Q: How does an antibody grip a mostly helical surface where greasy and aromatic side chains lie among charged and polar ones? It has to cover the former without burying the latter unpaired. The target is a type II toxin-antitoxin system RelE/ParE family toxin from Streptosporangiales, and the binder is an antibody Fv.

Target sequence: MGERSKARWRFYTTPSGAEVVSKEIREVLQGKPPLIELGNLMWRIEHDNVLDRDVRTLGRGLREARLSHAGNEYRLYYALLTDGEHLLLGLKFHQKGSGGAQERAIETARDRLAEWRSRI

Starting Fv: VH: QVQLQQSGPRLVRPSQTLSLTCAISGDSVTSIYVAWNWIRQSPSRGLEWLGYTFNFPFWLNDYAVSVKSRITVNPDTSRNQFTLQLNSVTPEDTALYYCARFSFTTLLDYWGQGTLVTVSS VL: QSALTQPASVSGSPGQSITISCTGTSSNIGDSKYISWYQQHPDKAPKVLLYYVSNRASGVSSRFSGSKSGNTASLTISGLQAEDQADYHCSSSEDGTRTVFGGGTKLTVL

Folding the sequences together gives this model.
């Protein structure tokens, strides 16, 4: 059990237990852009130590974390859940591409968040 | 707060396996924010990174090329520790061995006390 | 050979400033932000002094400062004190994961 007053990271898993976000991180970063930079950004989010350019809100509880490395742009979509256990729920990770791909990634993150909340 | 406590034998014969343990207090070996490292030090080579185990996004290992064929670093989640195994040692593996935590915020921020391992007949 | 080049030794008198260099390549120093410095007293484990080039670790005196120019990182100790006598190691975590070290520098306080 983590700190009760501070949110801790968890990655979304499907109802069947599939670790879809962890798989996305592995597949997107398989070319070895630095996992340390993603971990650092997640740590800074957990400790309220981010710059304005690192995160933004997208409404309806969805947030976007931004990572740039070697000319590539990456996005981690997440939610801060405070009903009960304080949780930073990672919902989607992708490399930024066309606007259509980003819109689909955001839609996936929203669907995952709605599904998670339906479990209570 | 975080403390790393090393244990293991100090004398190992050539061709045997060197095994060391690093016990963790004040943190969890399963943390997704830190990598658990082994580093050694000798007069001839200075500090030399050997490898790590890291639980992000799943358990991964990475090892220095110089030892990659002989090294294994494993977490032990039930005892909150991690281990070094280095096979087929020679006298050139004689060194002071450290475990260390790599934090994404402060890099190698906590080190064990060191274990001097002598490889000799 | 060490991936990062440091002078083998430096010396200074109490109150002086000294600088220890750490030279590498564009990939491990010039374009990297994962540069750190460790202080090691005799018979002790290394202790982090600086990380991300210039950030001081908790409890580290402001007399210690770091910088980088081109492919050379520098540790500067101002107001040199007897307790600063130690070995100093620079390090780079290549691509944020793999770590390499310099050969180390022995600082003698005269």
């Amino acid at each position: 059990m983590g700190e009760r007053s501070k949110a801790r990271w968890r990655f979304y898993t499907t109802p069947s237990g599939a670790e879809v976000v962890s798989k996305e991180i592995r597949e997107v970063l398989q070319g070895k852009p630095p996992l340390i930079e993603l971990g650092n950004l997640m740590w800074r989010i957990e400790h309220d130590n981010v710059l304005d350019r690192d995160v933004r809100t997208l409404g309806r509880g969805l947030r976007e974390a931004r990572l740039s490395h070697a000319g590539n742009e990456y996005r981690l979509y997440y939610a801060l859940l405070t009903d009960g256990e304080h949780l930073l729920l990672g919902l989607k990770f992708h490399q930024k591409g066309s606007g259509g791909a980003q819109e689909r990634a955001i839609e996936t993150a929203r669907d995952r968040l709605a599904e998670w909340r339906s479990r209570i | 707060q975080v403390q790393l406590q090393q244990s293991g034998p100090r004398l190992v014969r050539p061709s045997q396996t060197l095994s060391l343990t690093c016990a963790i207090s004040g943190d969890s070996v399963t943390s997704i924010y830190v990598a658990w490292n082994w580093i050694r030090q000798s007069p001839s080579r200075g500090l030399e990174w050997l490898g790590y185990t890291f639980n992000f996004p799943f358990w991964l290992n990475d090892y220095a090329v110089s030892v990659k064929s002989r090294i294994t670093v494993n977490p032990d989640t039930s005892r909150n520790q991690f281990t070094l195994q280095l096979n087929s040692v020679t006298p050139e593996d004689t060194a002071l061995y450290y475990c260390a935590r790599f934090s994404f915020t402060t890099l190698l921020d906590y080190w064990g006390q060191g274990t001097l391992v002598t490889v000799s007949s | 050979q060490s991936a990062l080049t440091q002078p083998a030794s430096v010396s200074g008198s109490p109150g002086q400033s000294i600088t220890i260099s750490c030279t590498g390549t564009s990939s491990n120093i010039g374009d990297s932000k994962y540069i750190s410095w460790y202080q090691q007293h005799p018979d002790k484990a290394p202790k982090v002094l600086l990380y991300y080039v210039s950030n001081r670790a908790s409890g580290v005196s402001s007399r210690f400062s770091g910088s980088k120019s081109g492919n050379t990182a520098s540790l500067t100790i101002s107001g040199l004190q007897a307790e600063d006598q130690a070995d100093y190691h620079c390090s780079s975590s290549e691509d944020g994961t793999r770590t390499v070290f310099g050969g180390g520098t022995k600082l003698t306080v005269l």

A: Every structure and binding effect here is predicted by computation, and none is measured in a laboratory. HC and LC mark the binder's heavy and light chains, each numbered sequentially rather than by an antibody scheme. Each candidate is compared with the parent sequence, meaning the best design up to that point.

Q: What does HC F104M, in CDR-H3, do?

A: It underperforms in silico. HC Phe104 lies against the target's Ile36, Gly39 and Asn40, and a flat ring plausibly suits the shallow spot that glycine leaves on a helix. The methionine candidate gives no reliable model of the complex, so its contacts are unknown. Phenylalanine stays.

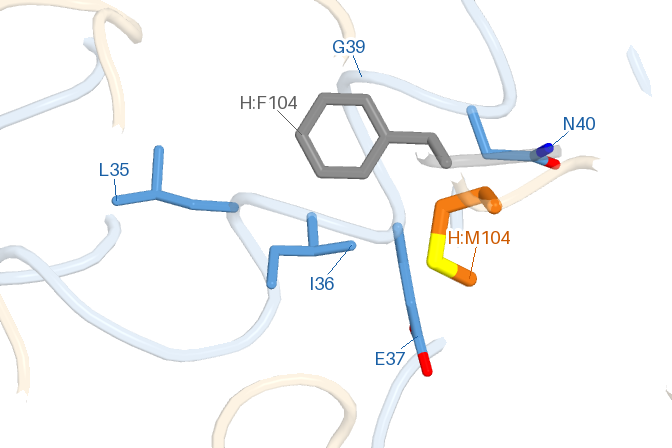
HC F104M near target Ile36, Gly39 and Asn40, with the old side chain gray, the new one orange and target residues blue. In every panel, a dashed line is a polar contact in that particular model; a bond that most other predictions lack is treated as absent in the text.

Q: And LC Y34R, in CDR-L1?

A: This candidate also underperforms in silico and is dropped. LC Tyr34 rests on the target's Ile36 and Glu37. Arginine might seem a natural partner for that glutamate, but no dependable binding arrangement emerges with it. The ring may offer a fit that a flexible, charged chain cannot.

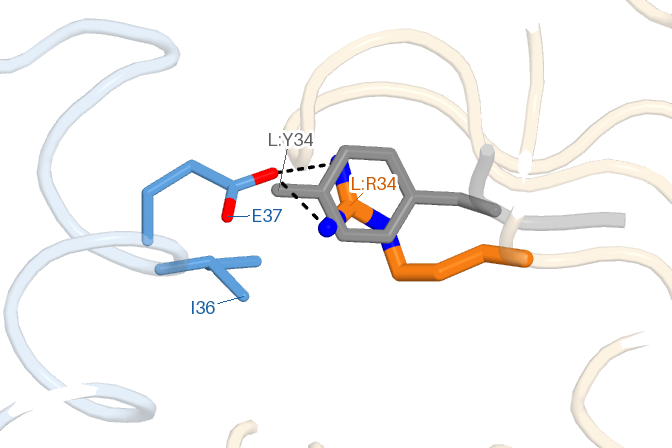
LC Y34R beside target Ile36 and Glu37.

Q: How does HC T105R, in CDR-H3, fare?

A: It outperforms the parent sequence in silico and is carried forward. Threonine and arginine both lean on the target's Trp43, but arginine's longer chain and positive charge may suit the broad, electron-rich indole better. The gain comes even though HC Tyr33 stops packing against target Trp9.

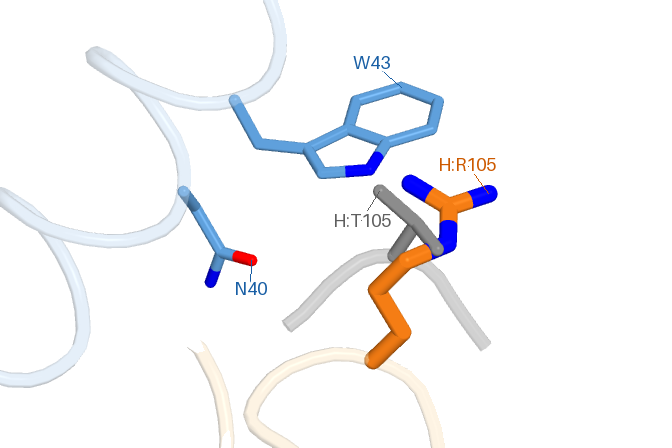
HC T105R with target Asn40 and Trp43.

Q: What about HC L60I, in CDR-H2?

A: The two are about level in silico, so leucine remains. HC Leu60 only grazes the target's Arg26, while isoleucine brushes target Leu35 instead. Trading one marginal contact for another appears to matter little.

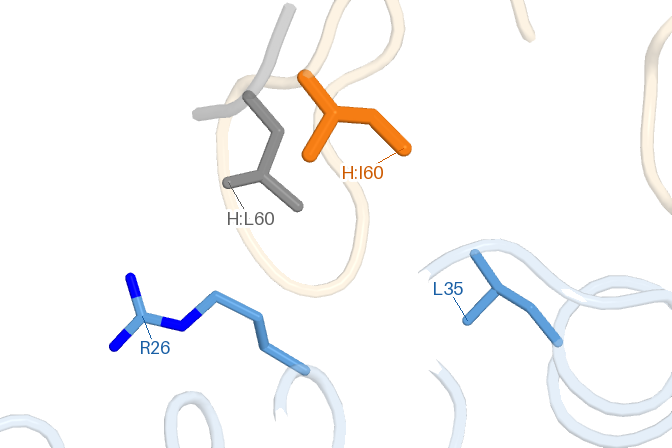
HC L60I with target Arg26 and Leu35.

Q: What happens with LC D95A, in CDR-L3?

A: Performance in silico is essentially unchanged. LC Asp95 sits against the target's Lys32, whereas alanine meets target Ile36. A small hydrophobic contact may make up for the lost one, but the substitution is not kept.

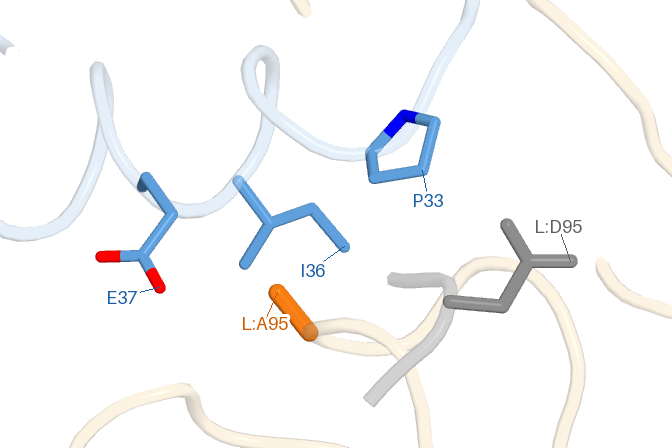
LC D95A, with the old binder overlaid on the new pose, near target Pro33, Ile36 and Glu37.

Q: Back in CDR-H3, what does HC R105Y do?

A: Tyrosine underperforms in silico, and HC Arg105 stays. Either side chain contacts the target's Trp43, so the contacts alone do not explain the difference. Since arginine ranks above both threonine and tyrosine, a cation near the indole may count for more than bulk.

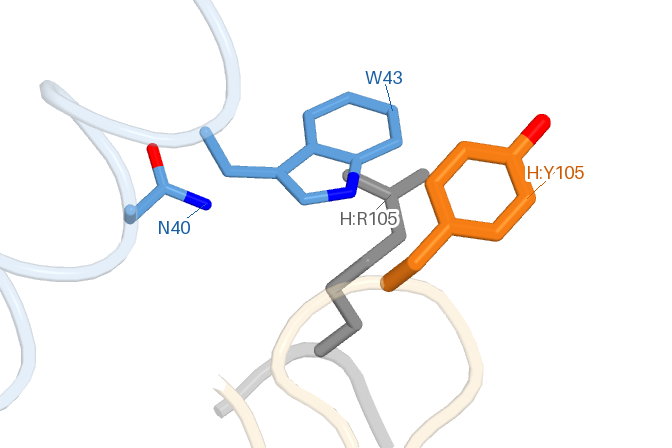
HC R105Y with target Asn40 and Trp43.

Q: And LC E94M, in CDR-L3?

A: It roughly ties with the parent sequence in silico and is not adopted. Neither glutamate nor methionine keeps a consistent contact with the target, which probably explains why removing the charge has so little effect.

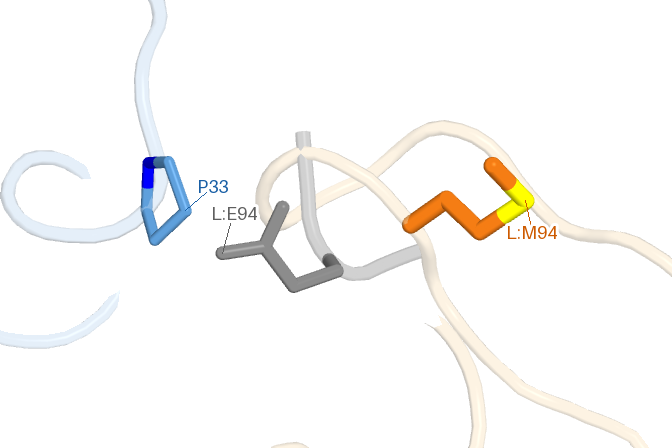
LC E94M with target Pro33.

Q: How does LC Y34L, in CDR-L1, compare?

A: It underperforms in silico. In the current parent sequence, LC Tyr34 presses on the target's Ile36 and hydrogen-bonds to its Glu37. Leucine holds no lasting contact, and the salt bridge from LC Lys33 to target Glu37 disappears too. Tyrosine is retained, and its advantage over both leucine and arginine may lie in pairing a ring with a hydroxyl.

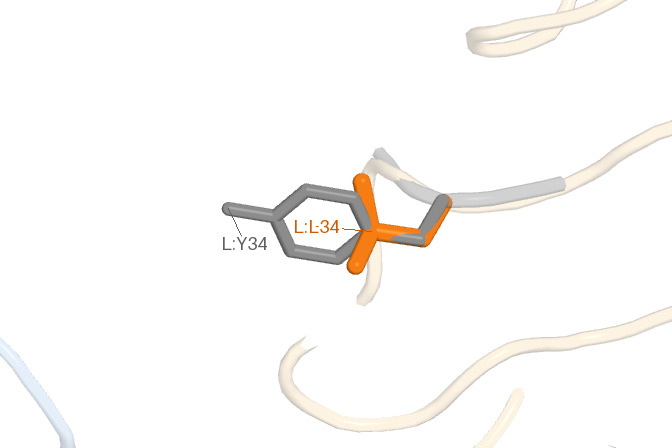
LC Y34L, with the old binder overlaid on the new pose and no target residue near enough to draw.

Q: What comes of LC T97L, in CDR-L3?

A: This candidate outperforms in silico and becomes the parent sequence. LC Thr97 merely skims the target's Lys32, while leucine settles against target Ile36, a good chemical match for a nonpolar chain. Elsewhere, HC Tyr33 gains packing with target Gly39, the HC Phe104 backbone hydrogen-bonds to target Asn40, and LC Tyr34 packs against target Glu37. The benefit may be spread across these changes.

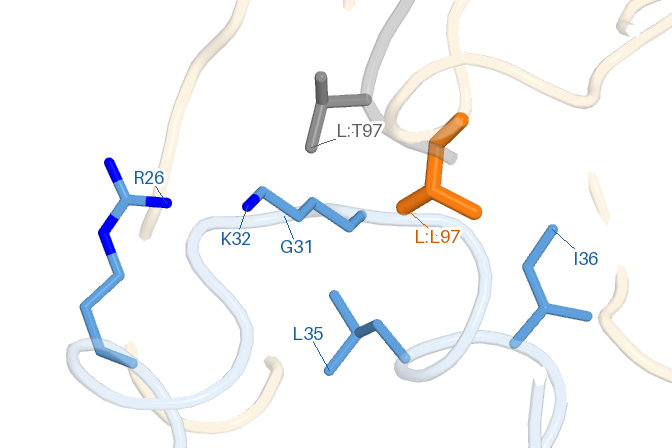
LC T97L with target residues including Lys32, Leu35 and Ile36.

Q: What about HC F56M, in CDR-H2?

A: In silico it underperforms, so phenylalanine is kept. HC Phe56 nestles among the target's Phe11, Leu35, Leu38 and Met42, and methionine reaches all but Phe11. Its neighbors rearrange: HC Pro57 leaves target Ser22 and Ile25 for Trp9, HC Phe58 picks up target Phe11, and HC Tyr33 gains a hydrogen bond to target Trp9 but loses packing with Glu46. The ring probably fills this hydrophobic patch better and helps seat the loop.

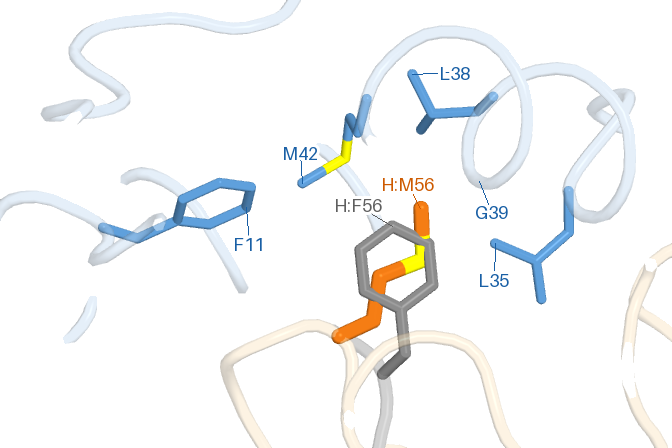
HC F56M among target Phe11, Leu35, Leu38, Gly39 and Met42.

Q: How does LC E94L, in CDR-L3, fare?

A: It makes no appreciable difference in silico, and glutamate remains. Like glutamate and methionine, leucine finds no stable partner on the target, suggesting that this position lies outside the working interface.

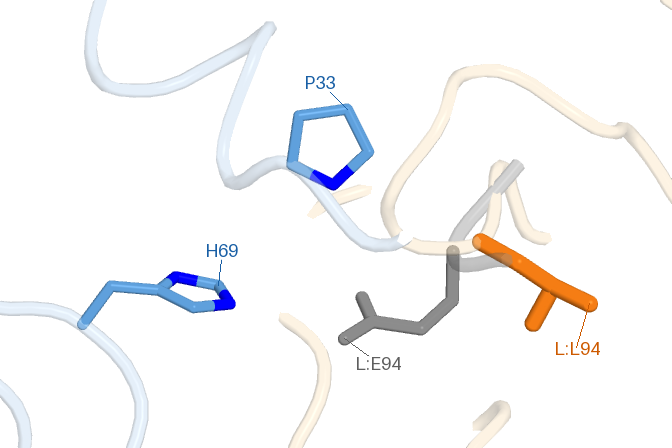
LC E94L with target Pro33 and His69.

Q: And LC K33H, in CDR-L1?

A: It underperforms by a wide margin in silico. LC Lys33 forms a salt bridge with the target's Glu37, whereas histidine, shorter and mostly uncharged, has no persistent contact. The hydrogen bonds to target Asn40 from LC Tyr52 and the HC Phe104 backbone also vanish, with HC Phe104 packing there instead, and LC Tyr34 loses its packing against target Glu37. Lysine seems to anchor a wider polar network, and it stays.

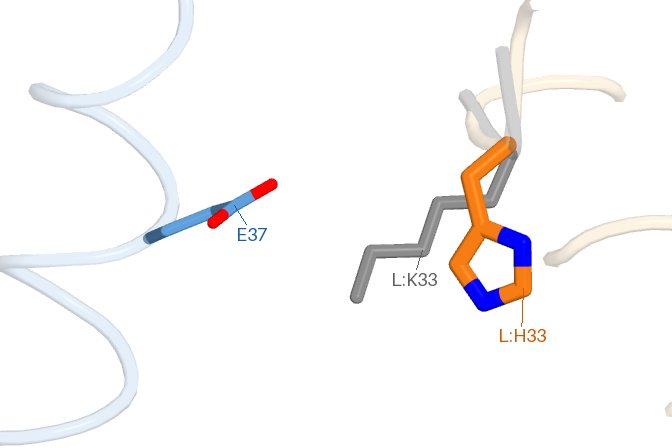
LC K33H with target Glu37.

Q: What does HC F54L, in CDR-H2, do?

A: Leucine outperforms in silico and is carried forward. Both side chains make only glancing contact with the target's Leu35, so direct contacts do not explain the result. HC Phe56 gains packing with target Gly39, while LC Tyr34 loses packing with target Glu37. Possibly the smaller residue lets the loop settle more comfortably.

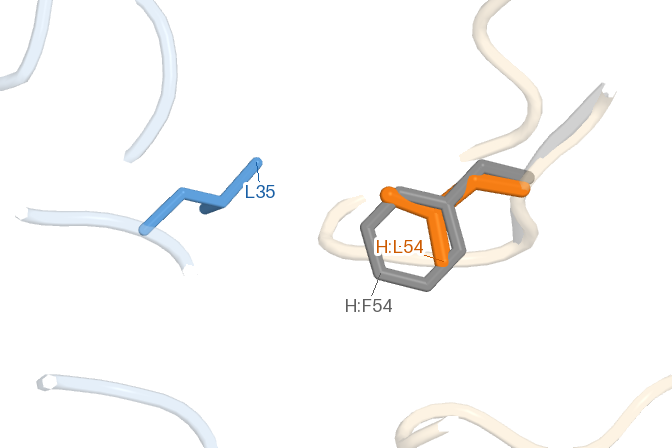
HC F54L with target Leu35.

Q: What happens with HC I32N, in CDR-H1?

A: The candidate underperforms in silico, and isoleucine is retained. HC Ile32 lightly touches the target's Trp9 and Met42, and asparagine sustains neither contact. CDR-H2 shifts as well: target Phe11 passes from HC Phe56 to HC Pro57 and HC Phe58, HC Pro57 loses target Ser22 and Ile25, and HC Phe58 takes up that isoleucine. Even a light nonpolar contact may help position the neighboring loop.

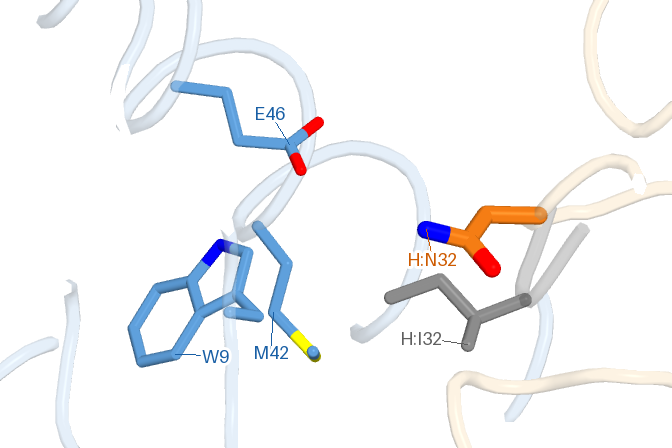
HC I32N with target Trp9, Met42 and Glu46.

Q: Which design ranks highest overall?

A: The one combining HC F54L/T105R with LC T97L. It far outperforms the starting Fv in silico, and its interface is modelled with confidence.

Final Fv: VH: QVQLQQSGPRLVRPSQTLSLTCAISGDSVTSIYVAWNWIRQSPSRGLEWLGYTLNFPFWLNDYAVSVKSRITVNPDTSRNQFTLQLNSVTPEDTALYYCARFSFRTLLDYWGQGTLVTVSS VL: QSALTQPASVSGSPGQSITISCTGTSSNIGDSKYISWYQQHPDKAPKVLLYYVSNRASGVSSRFSGSKSGNTASLTISGLQAEDQADYHCSSSEDGLRTVFGGGTKLTVL

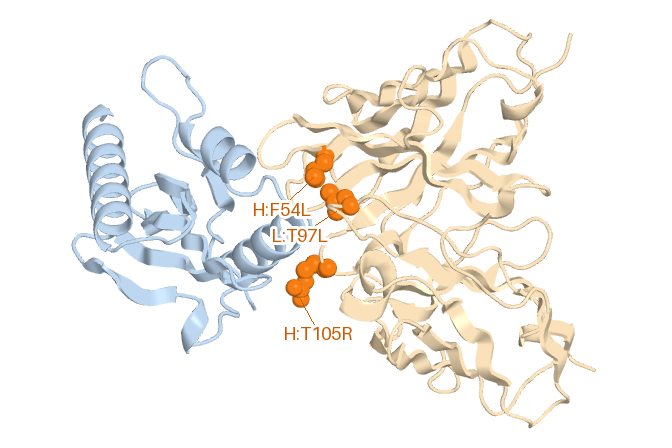
The whole final complex, with the target pale blue, the binder pale orange and side chains that differ from the start as orange spheres.

Q: What does this target want from a binder?

A: The predictions favor aromatic and aliphatic cover for its nonpolar surface. HC Phe56 fills the patch around target Phe11, Leu35, Leu38 and Met42, while HC Phe102, HC Phe104, LC Tyr34 and LC Leu97 gather around target Ile36. HC Arg105 and HC Tyr33 meet target Trp43, and HC Pro57 and HC Phe58 cover the stretch from target Ser22 to Arg26. At the fringe, aliphatic HC Ile32 and HC Leu54 are preferred.

They also favor specific polar partners: LC Lys33 and LC Tyr34 for target Glu37, LC Tyr52 and the HC Phe104 backbone for target Asn40, and HC Tyr33 for target Glu46. The substitutions at HC 60, LC 94 and LC 95 change little. For predicted binding, avoid methionine in place of the rings at HC 56 and HC 104, arginine or leucine at LC 34, threonine or tyrosine at HC 105, asparagine at HC 32 and, above all, histidine in place of the salt-bridging lysine at LC 33.